# Reading substitutions in a minibinder against ribosome-binding factor A

The target was ribosome-binding factor A from Spirochaetota, a bacterial protein that helps the small ribosomal subunit mature.

Target sequence: MNEIRLKRVESLIRDKVSSLIMMGEVKDPRVDSTITLTRVKAAGDLASARVWVSSFGGEEATQRAVKGLNNAAGFIQSRLGKEIHMRNTPKLYFSADNSIREGLMVNQLIDEVVSSTSHEDDGVN

Starting binder, 84 residues: GIEREMRRLQALSDEGIALARRGPHSPEFRRAYRRRFRPALRRGLRRLRRELRRRAEAGEPVAELADFLIMMLQQAQFLARNER

Folding the sequences together gives this model.
Amino acid sequence: MNEIRLKRVESLIRDKVSSLIMMGEVKDPRVDSTITLTRVKAAGDLASARVWVSSFGGEEATQRAVKGLNNAAGFIQSRLGKEIHMRNTPKLYFSADNSIREGLMVNQLIDEVVSSTSHEDDGVN
Amino acid sequence: GIEREMRRLQALSDEGIALARRGPHSPEFRRAYRRRFRPALRRGLRRLRRELRRRAEAGEPVAELADFLIMMLQQAQFLARNER
């Protein structure tokens, strides 16, 4: 799979999984709207994808969120396949992302999201 | 200060999420988003980003504010998608 198509799939996974979380559709009590999906990396054959997460509540809240998301991974995979009509929906693995607390990517992340929250800047108007 | 702005933005976002859950893409949500949620979130996020930069340049702790900003930006993206 070429890099451009793979990046599109990763972006779609991030968007759809985030929406499931925000709509309250993931029923595990360790999963709530304080969770941020910071990165998605899908295998080239789409057999699997890793999703990195952070939570506002810090490292312990992040670890609880990771456990809840991995417990719900089968449900999330099933919903992902239905909503984006993928024939081979990747198996999801969630991991903690500590890079925010290490200060490594703060300005990049903020710049990236400020661009995407502009009402004129969703890429299509 | 900044802590009050963070509380205000969180309360606003929580209200928007609750409204979106009751009626995604509804005219009520779209009107509230365009008139109230988007302008207030945009202003608040810009203010908090400036404060984050100021703290970083001054060598002050940034982790809590950065975590909050990233969470709020993801919530703002969710609200924007539900307006469409």
């Amino acid at each position: 799979m070429n890099e451009i198509r793979l990046k599109r799939v990763e972006s779609l996974i991030r968007d759809k999984v985030s929406s499931l979380i925000m709509m309250g559709e993931v029923k595990d009590p360790r999963v709530d709207s304080t969770i941020t999906l910071t990165r998605v990396k899908a295998a080239g054959d789409l057999a699997s994808a890793r999703v990195w997460v952070s939570s506002f509540g810090g490292e312990e809240a992040t670890q609880r969120a990771v456990k809840g998301l991995n417990n719900a991974a089968g449900f999330i995979q099933s919903r992902l396949g239905k909503e984006i009509h993928m024939r081979n929906t990747p198996k999801l693995y969630f991991s903690a992302d500590n890079s925010i607390r290490e200060g490594l990517m703060v300005n990049q992340l903020i710049d990236e999201v400020v661009s995407s929250t502009s009402h004129e800047d969703d890429g299509v108007n | 200060g900044i802590e009050r702005e963070m509380r205000r933005l969180q309360a606003l976002s929580d209200e928007g999420i609750a409204l979106a859950r009751r009626g995604p893409h509804s005219p009520e949500f779209r009107r509230a988003y365009r008139r109230r949620f988007r302008p207030a979130l945009r202003r608040g996020l810009r203010r908090l980003r400036r404060e984050l930069r100021r703290r970083a340049e001054a060598g002050e702790p940034v982790a809590e504010l950065a975590d909050f900003l990233i969470m709020m930006l993801q919530q703002a993206q969710f609200l924007a998608r539900n307006e469409r």

The site on the target included a helix bearing Asp15, Met22 and Met23, a loop and strand from Ser33 to Leu37, the loop residue Phe56, and a helical stretch from Ile100 onward. The binder faced it mainly with helix 3.

All structures and outcomes here were computed, so they are predictions rather than measurements. Each step made substitutions in the template, the best binder so far, and was compared with it.

## Step 1: Arg49→Ala

Arg49→Ala, in binder helix 2, ranked far better. The arginine had rested against target Val114, whereas alanine met Val113 and the binder shifted its pose. A methyl group probably suited this nonpolar surface better than a long, charged side chain, letting the helices settle together. This variant became the template.

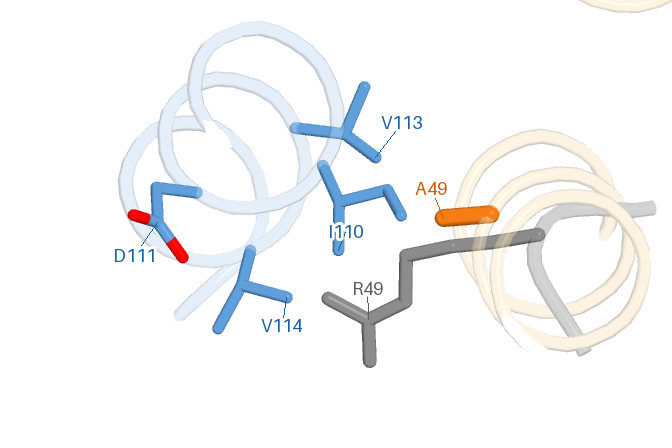
Arg49→Ala near target Val113 and Val114, with the old side chain gray, the new one orange and target residues blue. The close-ups each come from a single predicted structure, whose polar contacts are dashed; a bond that most other predictions lack is treated as absent in the text.

## Step 2: Arg21→Gly/Gln74→Arg

The pair Arg21→Gly/Gln74→Arg ranked worse. In helix 1, glycine lost Arg21's hydrogen bond to the target's Met22 backbone and only grazed Met23. In helix 3, Gln74 had hydrogen-bonded to the backbone of target Ile35 and Leu37. Arginine traded those bonds for a salt bridge to target Glu112, while approaching the like-charged Arg14. The pose moved, and binder Asp67 gained a hydrogen bond to target Ser54. Lost backbone bonds at either position may have outweighed the gains.

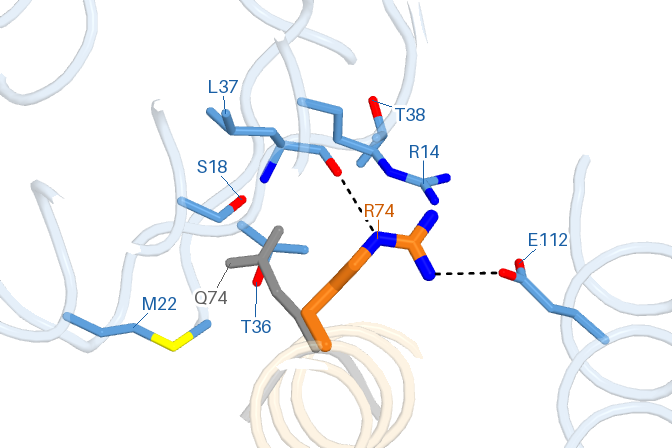
Gln74→Arg with target Arg14, Thr36, Leu37 and Glu112.

## Step 3: Arg38→Thr/Phe68→Trp

With Arg38→Thr/Phe68→Trp, the design ranked far worse. Position 38, in helix 2, had no lasting target contact before or after. In helix 3, tryptophan lay against target Phe56 as phenylalanine had, but the binder moved and its Gln77 gained a hydrogen bond to target Ser116. The larger ring may have disturbed the fit, although its effect could not be separated from that of Thr38.

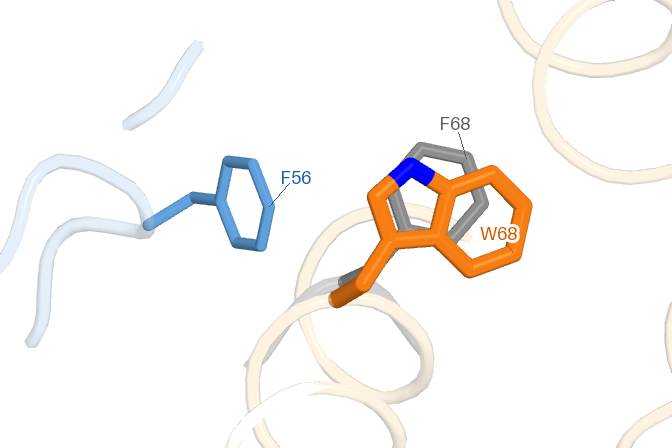
Phe68→Trp beside target Phe56.

## Step 4: Ala49→Tyr

Ala49→Tyr ranked far worse. Alanine had fitted against target Val113, but with tyrosine the binder could not be placed reliably, leaving no new contacts to interpret. Since alanine outranked both arginine and tyrosine, space here was probably tight. The template kept Ala49.

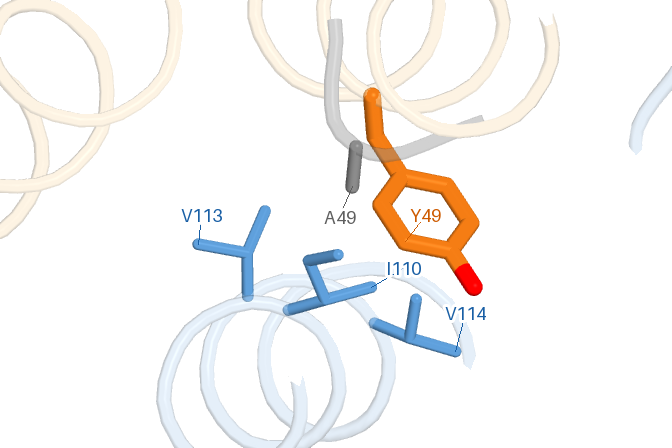
Ala49→Tyr with target Ile110, Val113 and Val114.

## Step 5: Arg21→Lys/Phe68→Tyr

Combining Arg21→Lys/Phe68→Tyr gave a worse ranking. Lysine kept the positive charge and the contact with target Met23, but lost the hydrogen bond to the Met22 backbone. Tyrosine still met target Phe56. The missing bond was a plausible cause, since lysine offers less varied hydrogen-bond geometry than arginine, but tyrosine's hydroxyl could also have contributed.

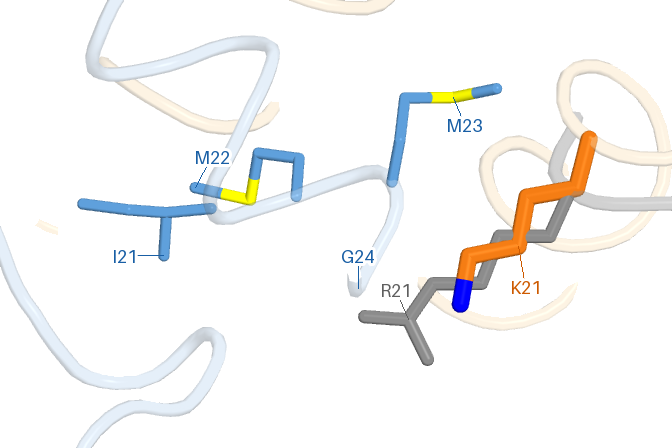
Arg21→Lys near target Met22 and Met23.

## Step 6: Arg21→Leu/Asp67→Gln

The Arg21→Leu/Asp67→Gln variant ranked far worse. Leucine touched target Met23, but its side chain could not hydrogen-bond to the Met22 backbone. In helix 3, Asp67 had contacted target Phe56 and formed a salt bridge with Arg101. In an altered pose, neutral glutamine hydrogen-bonded to target Ser54 and lay against Ser55, Phe56 and Ile100. Each substitution removed a polar interaction, so either could have been responsible.

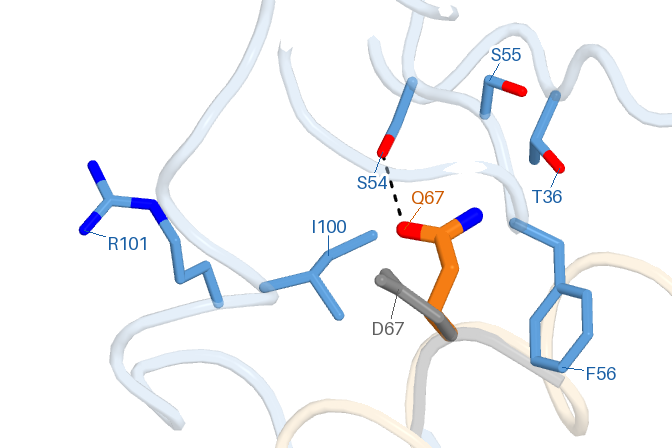
Asp67→Gln among target Ser54, Ser55, Phe56, Ile100 and Arg101.

## Step 7: Arg43→Leu

On its own, Arg43→Leu ranked far worse. Neither residue at this helix 2 position engaged the target consistently, so the contacts did not explain the result.

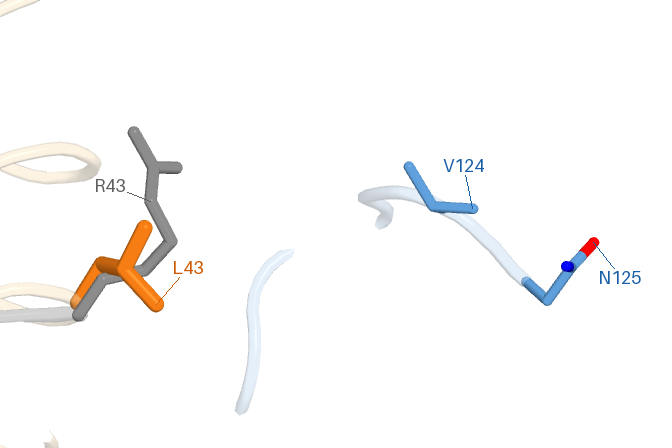
Arg43→Leu with target Val124 and Asn125.

## Step 8: Asp67→Glu

Asp67→Glu ranked better than the template. Glutamate preserved the salt bridge to target Arg101 and leaned against that residue instead of Phe56. Its extra methylene may have let the charges pair more comfortably while adding contact along the arginine. Glu67 joined Ala49 in the template.

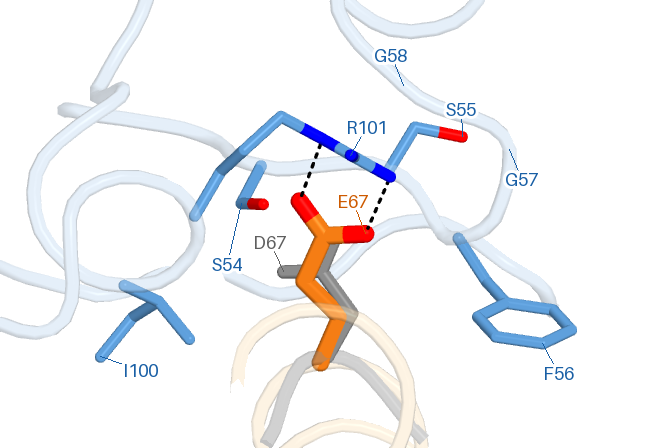
Asp67→Glu near target Phe56 and Arg101.

## Step 9: Gln75→Ala/Arg81→Phe

Gln75→Ala/Arg81→Phe, both in helix 3, ranked far worse. Alanine gave up Gln75's hydrogen bond to the target's Ser33 backbone and most of its contact with Met22. Arg81 had held target Asp15 through a salt bridge and a backbone hydrogen bond, and had also bonded to Ser19; phenylalanine found no stable partner. Target Met22 gained contact with binder Ile17 but lost it with Gln74. Removing polar anchors probably caused the drop, though neither substitution was tested alone.

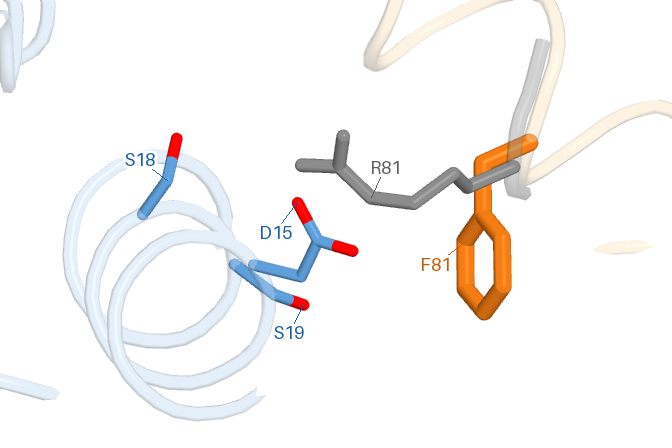
Arg81→Phe with target Asp15, Ser18 and Ser19.

## Step 10: Glu67→Leu/Ile70→Ala

With Glu67→Leu/Ile70→Ala, the design ranked better. Leucine gave up the salt bridge but lay against target Ile100 and Arg101. One helical turn away, Ile70 had touched target Thr36, Ile100 and Leu109, while alanine reached only Leu109. Binder Arg81 gained a hydrogen bond to target Ser18, and binder Gln74 lost contact with target Met22.

Leucine may have taken over the nonpolar contact with Ile100 as alanine made room, but the gain could be assigned only to the pair. Both entered the template.

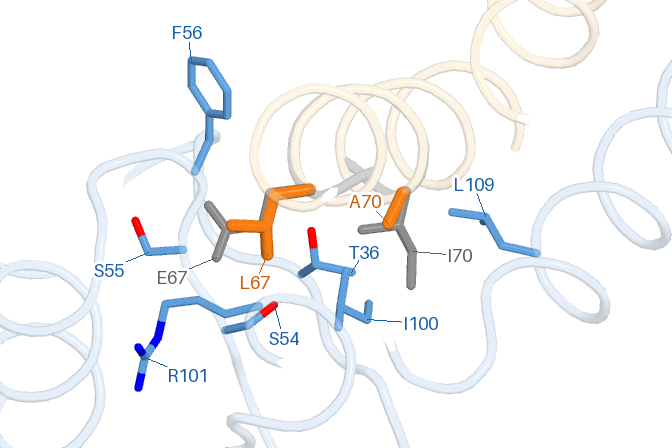
Glu67→Leu/Ile70→Ala with target Thr36, Ile100, Arg101 and Leu109.

## Step 11: Pro27→Arg/Met71→Ser

Pro27→Arg/Met71→Ser ranked worse. Position 27, in helix 2, made no persistent target contact in either form. In helix 3, Met71 had spanned target Thr34 and Phe56, whereas serine only brushed Ser33, Thr34 and Thr36. Binder Gln75 also lost its bond to the target's Ser33 backbone. The short, polar serine probably left this patch underfilled, though replacing the proline might also have mattered.

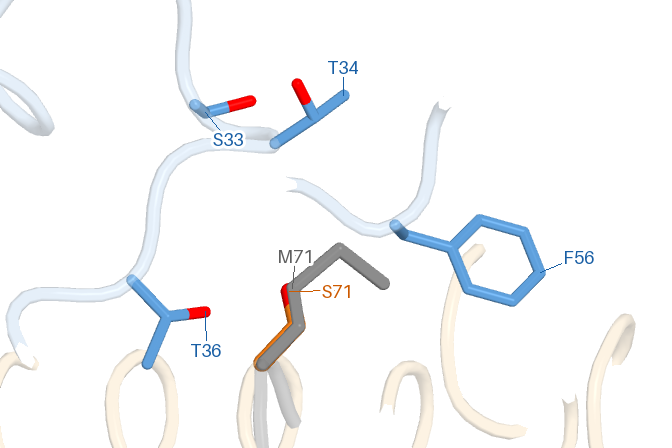
Met71→Ser near target Ser33, Thr34, Thr36 and Phe56.

## Step 12: Arg21→His/Ala63→Gly

For Arg21→His/Ala63→Gly, the ranking was worse. Histidine retained the bond to the target's Met22 backbone and the contact with Met23. In helix 3, Ala63 had rested on target Arg101, while glycine scarcely reached Ile100 or Arg101. Binder Pro24 and Gln75 lost contact with target Met23 and Met22, respectively. Glycine may have cost both packing and helix stability, but histidine could not be ruled out.

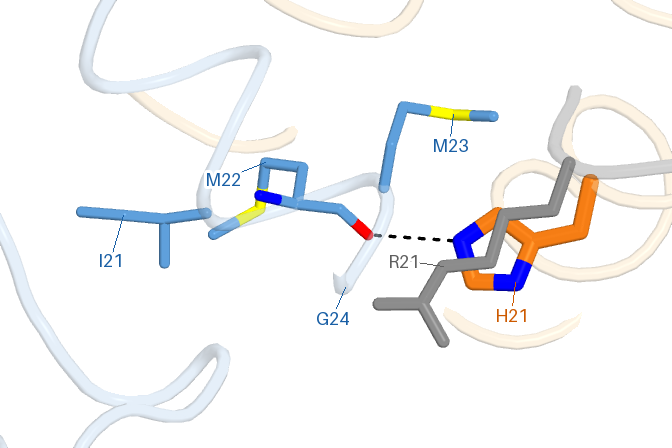
Arg21→His beside target Met22 and Met23.

## Step 13: Arg21→Pro/Met71→Phe

The pair Arg21→Pro/Met71→Phe ranked worse. Proline, which tends to disrupt helices, lost Arg21's hold on target Met22 and Met23, and binder Arg22 replaced Pro24 against Met23. Phenylalanine kept contact with target Thr34 and Phe56 and added Ser33. However, binder Glu64 left target Phe56, and binder Gln75 lost its backbone partner, target Ser33. Either a distorted helix 1 or the rigid ring could have unsettled these neighbors.

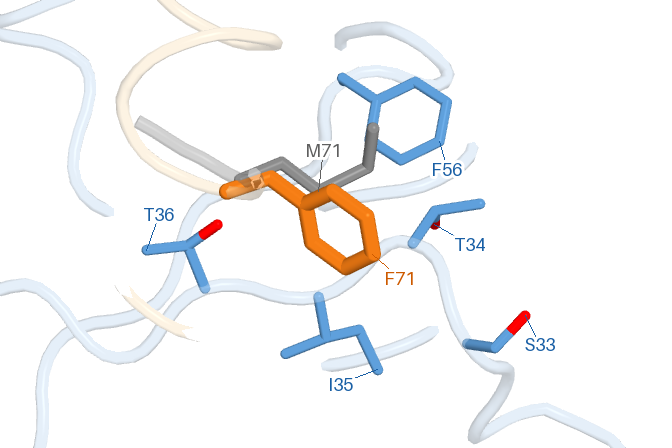
Met71→Phe among target Ser33, Thr34 and Phe56.

## Step 14: Met71→Ala

Tested alone, Met71→Ala ranked worse. Alanine still touched target Phe56 but no longer reached Thr34. Binder Glu64 also lost contact with Phe56, while binder Arg46 gained a hydrogen bond to the target's Thr117 backbone. This step isolated position 71 and suggested that methionine's flexible reach was useful, consistent with the serine and phenylalanine variants.

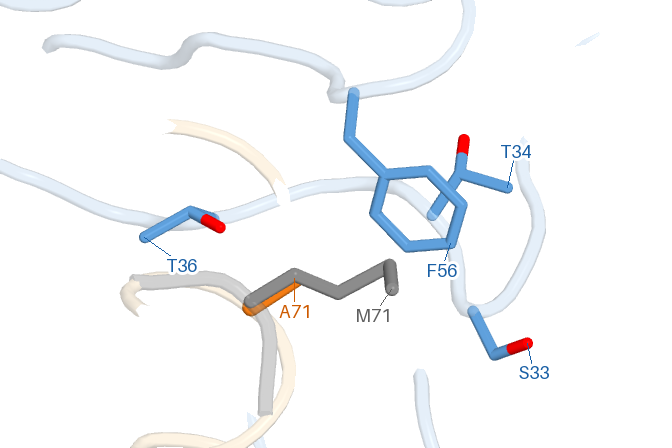
Met71→Ala with target Thr34 and Phe56.

## Step 15: Pro24→Trp/Arg46→Tyr

Pro24→Trp/Arg46→Tyr ranked about level with the template, which stayed unchanged. In a binder loop, tryptophan met target Met23 as proline had. In helix 2, Arg46 had hydrogen-bonded to target Thr117 and the Val114 backbone, whereas tyrosine only skimmed Val113 and Thr117. Those bonds may have contributed little, or the substitutions may have offset each other.

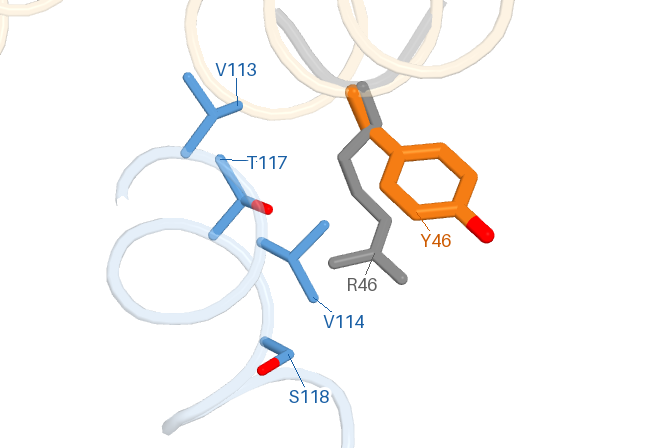
Arg46→Tyr near target Val113, Val114 and Thr117.

## Step 16: Leu73→Lys

Leu73→Lys, in helix 3, left the ranking about the same. Lysine kept leucine's contacts with target Glu112 and Val113 and added a salt bridge to Glu112. Binder Arg53 also paired with target Asp111, while binder Gln75 lost contact with target Met22. The new salt bridges may merely have repaid the cost of drawing charges away from water. The template kept Leu73.

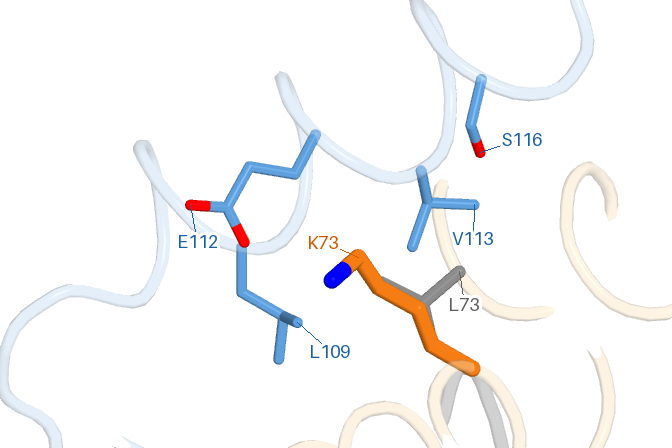
Leu73→Lys beside target Glu112 and Val113.

## What this target wants from a binder

The best design overall came from step 10. It carried Arg49→Ala/Asp67→Leu/Ile70→Ala relative to the start, ranked far better than that design, and had a confidently predicted interface.

Final sequence: GIEREMRRLQALSDEGIALARRGPHSPEFRRAYRRRFRPALRRGLRRLARELRRRAEAGEPVAELALFLAMMLQQAQFLARNER

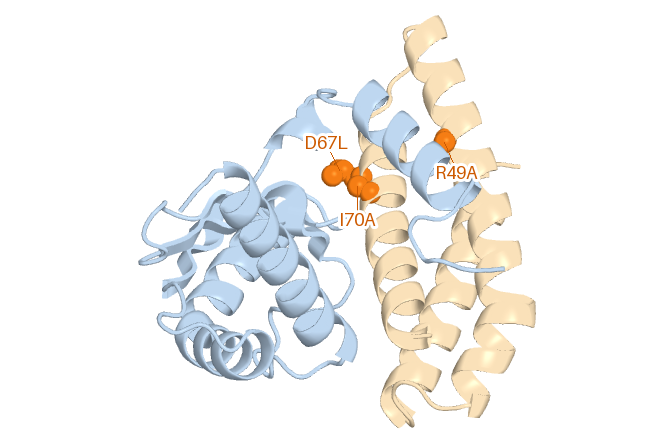
The whole final complex, with the target pale blue, the binder pale orange and side chains that differ from the start as orange spheres.

The predictions favored a nonpolar center with carefully sized side chains. At binder position 49, that meant a small alanine against target Val113, and at 71, a flexible methionine spanning target Thr34 and Phe56. Binder Leu67 and Ala70 were favored together, facing target Ile100, Arg101 and Leu109. With isoleucine at 70, glutamate was preferred to aspartate at 67.

Around this center, the best model kept polar anchors: binder Arg21, Gln74 and Gln75 bonded to the target backbone, and Arg81 paired with target Asp15. It also kept binder Phe68 against target Phe56. The predictions supported retaining these residues, although each was changed only alongside another.

The models argued against bulk at binder position 49, shortening Met71 and, less directly, placing glycine or proline in the contacting helices. They also disfavored leucine in place of binder Arg43, for no evident reason, and did not reward every added salt bridge.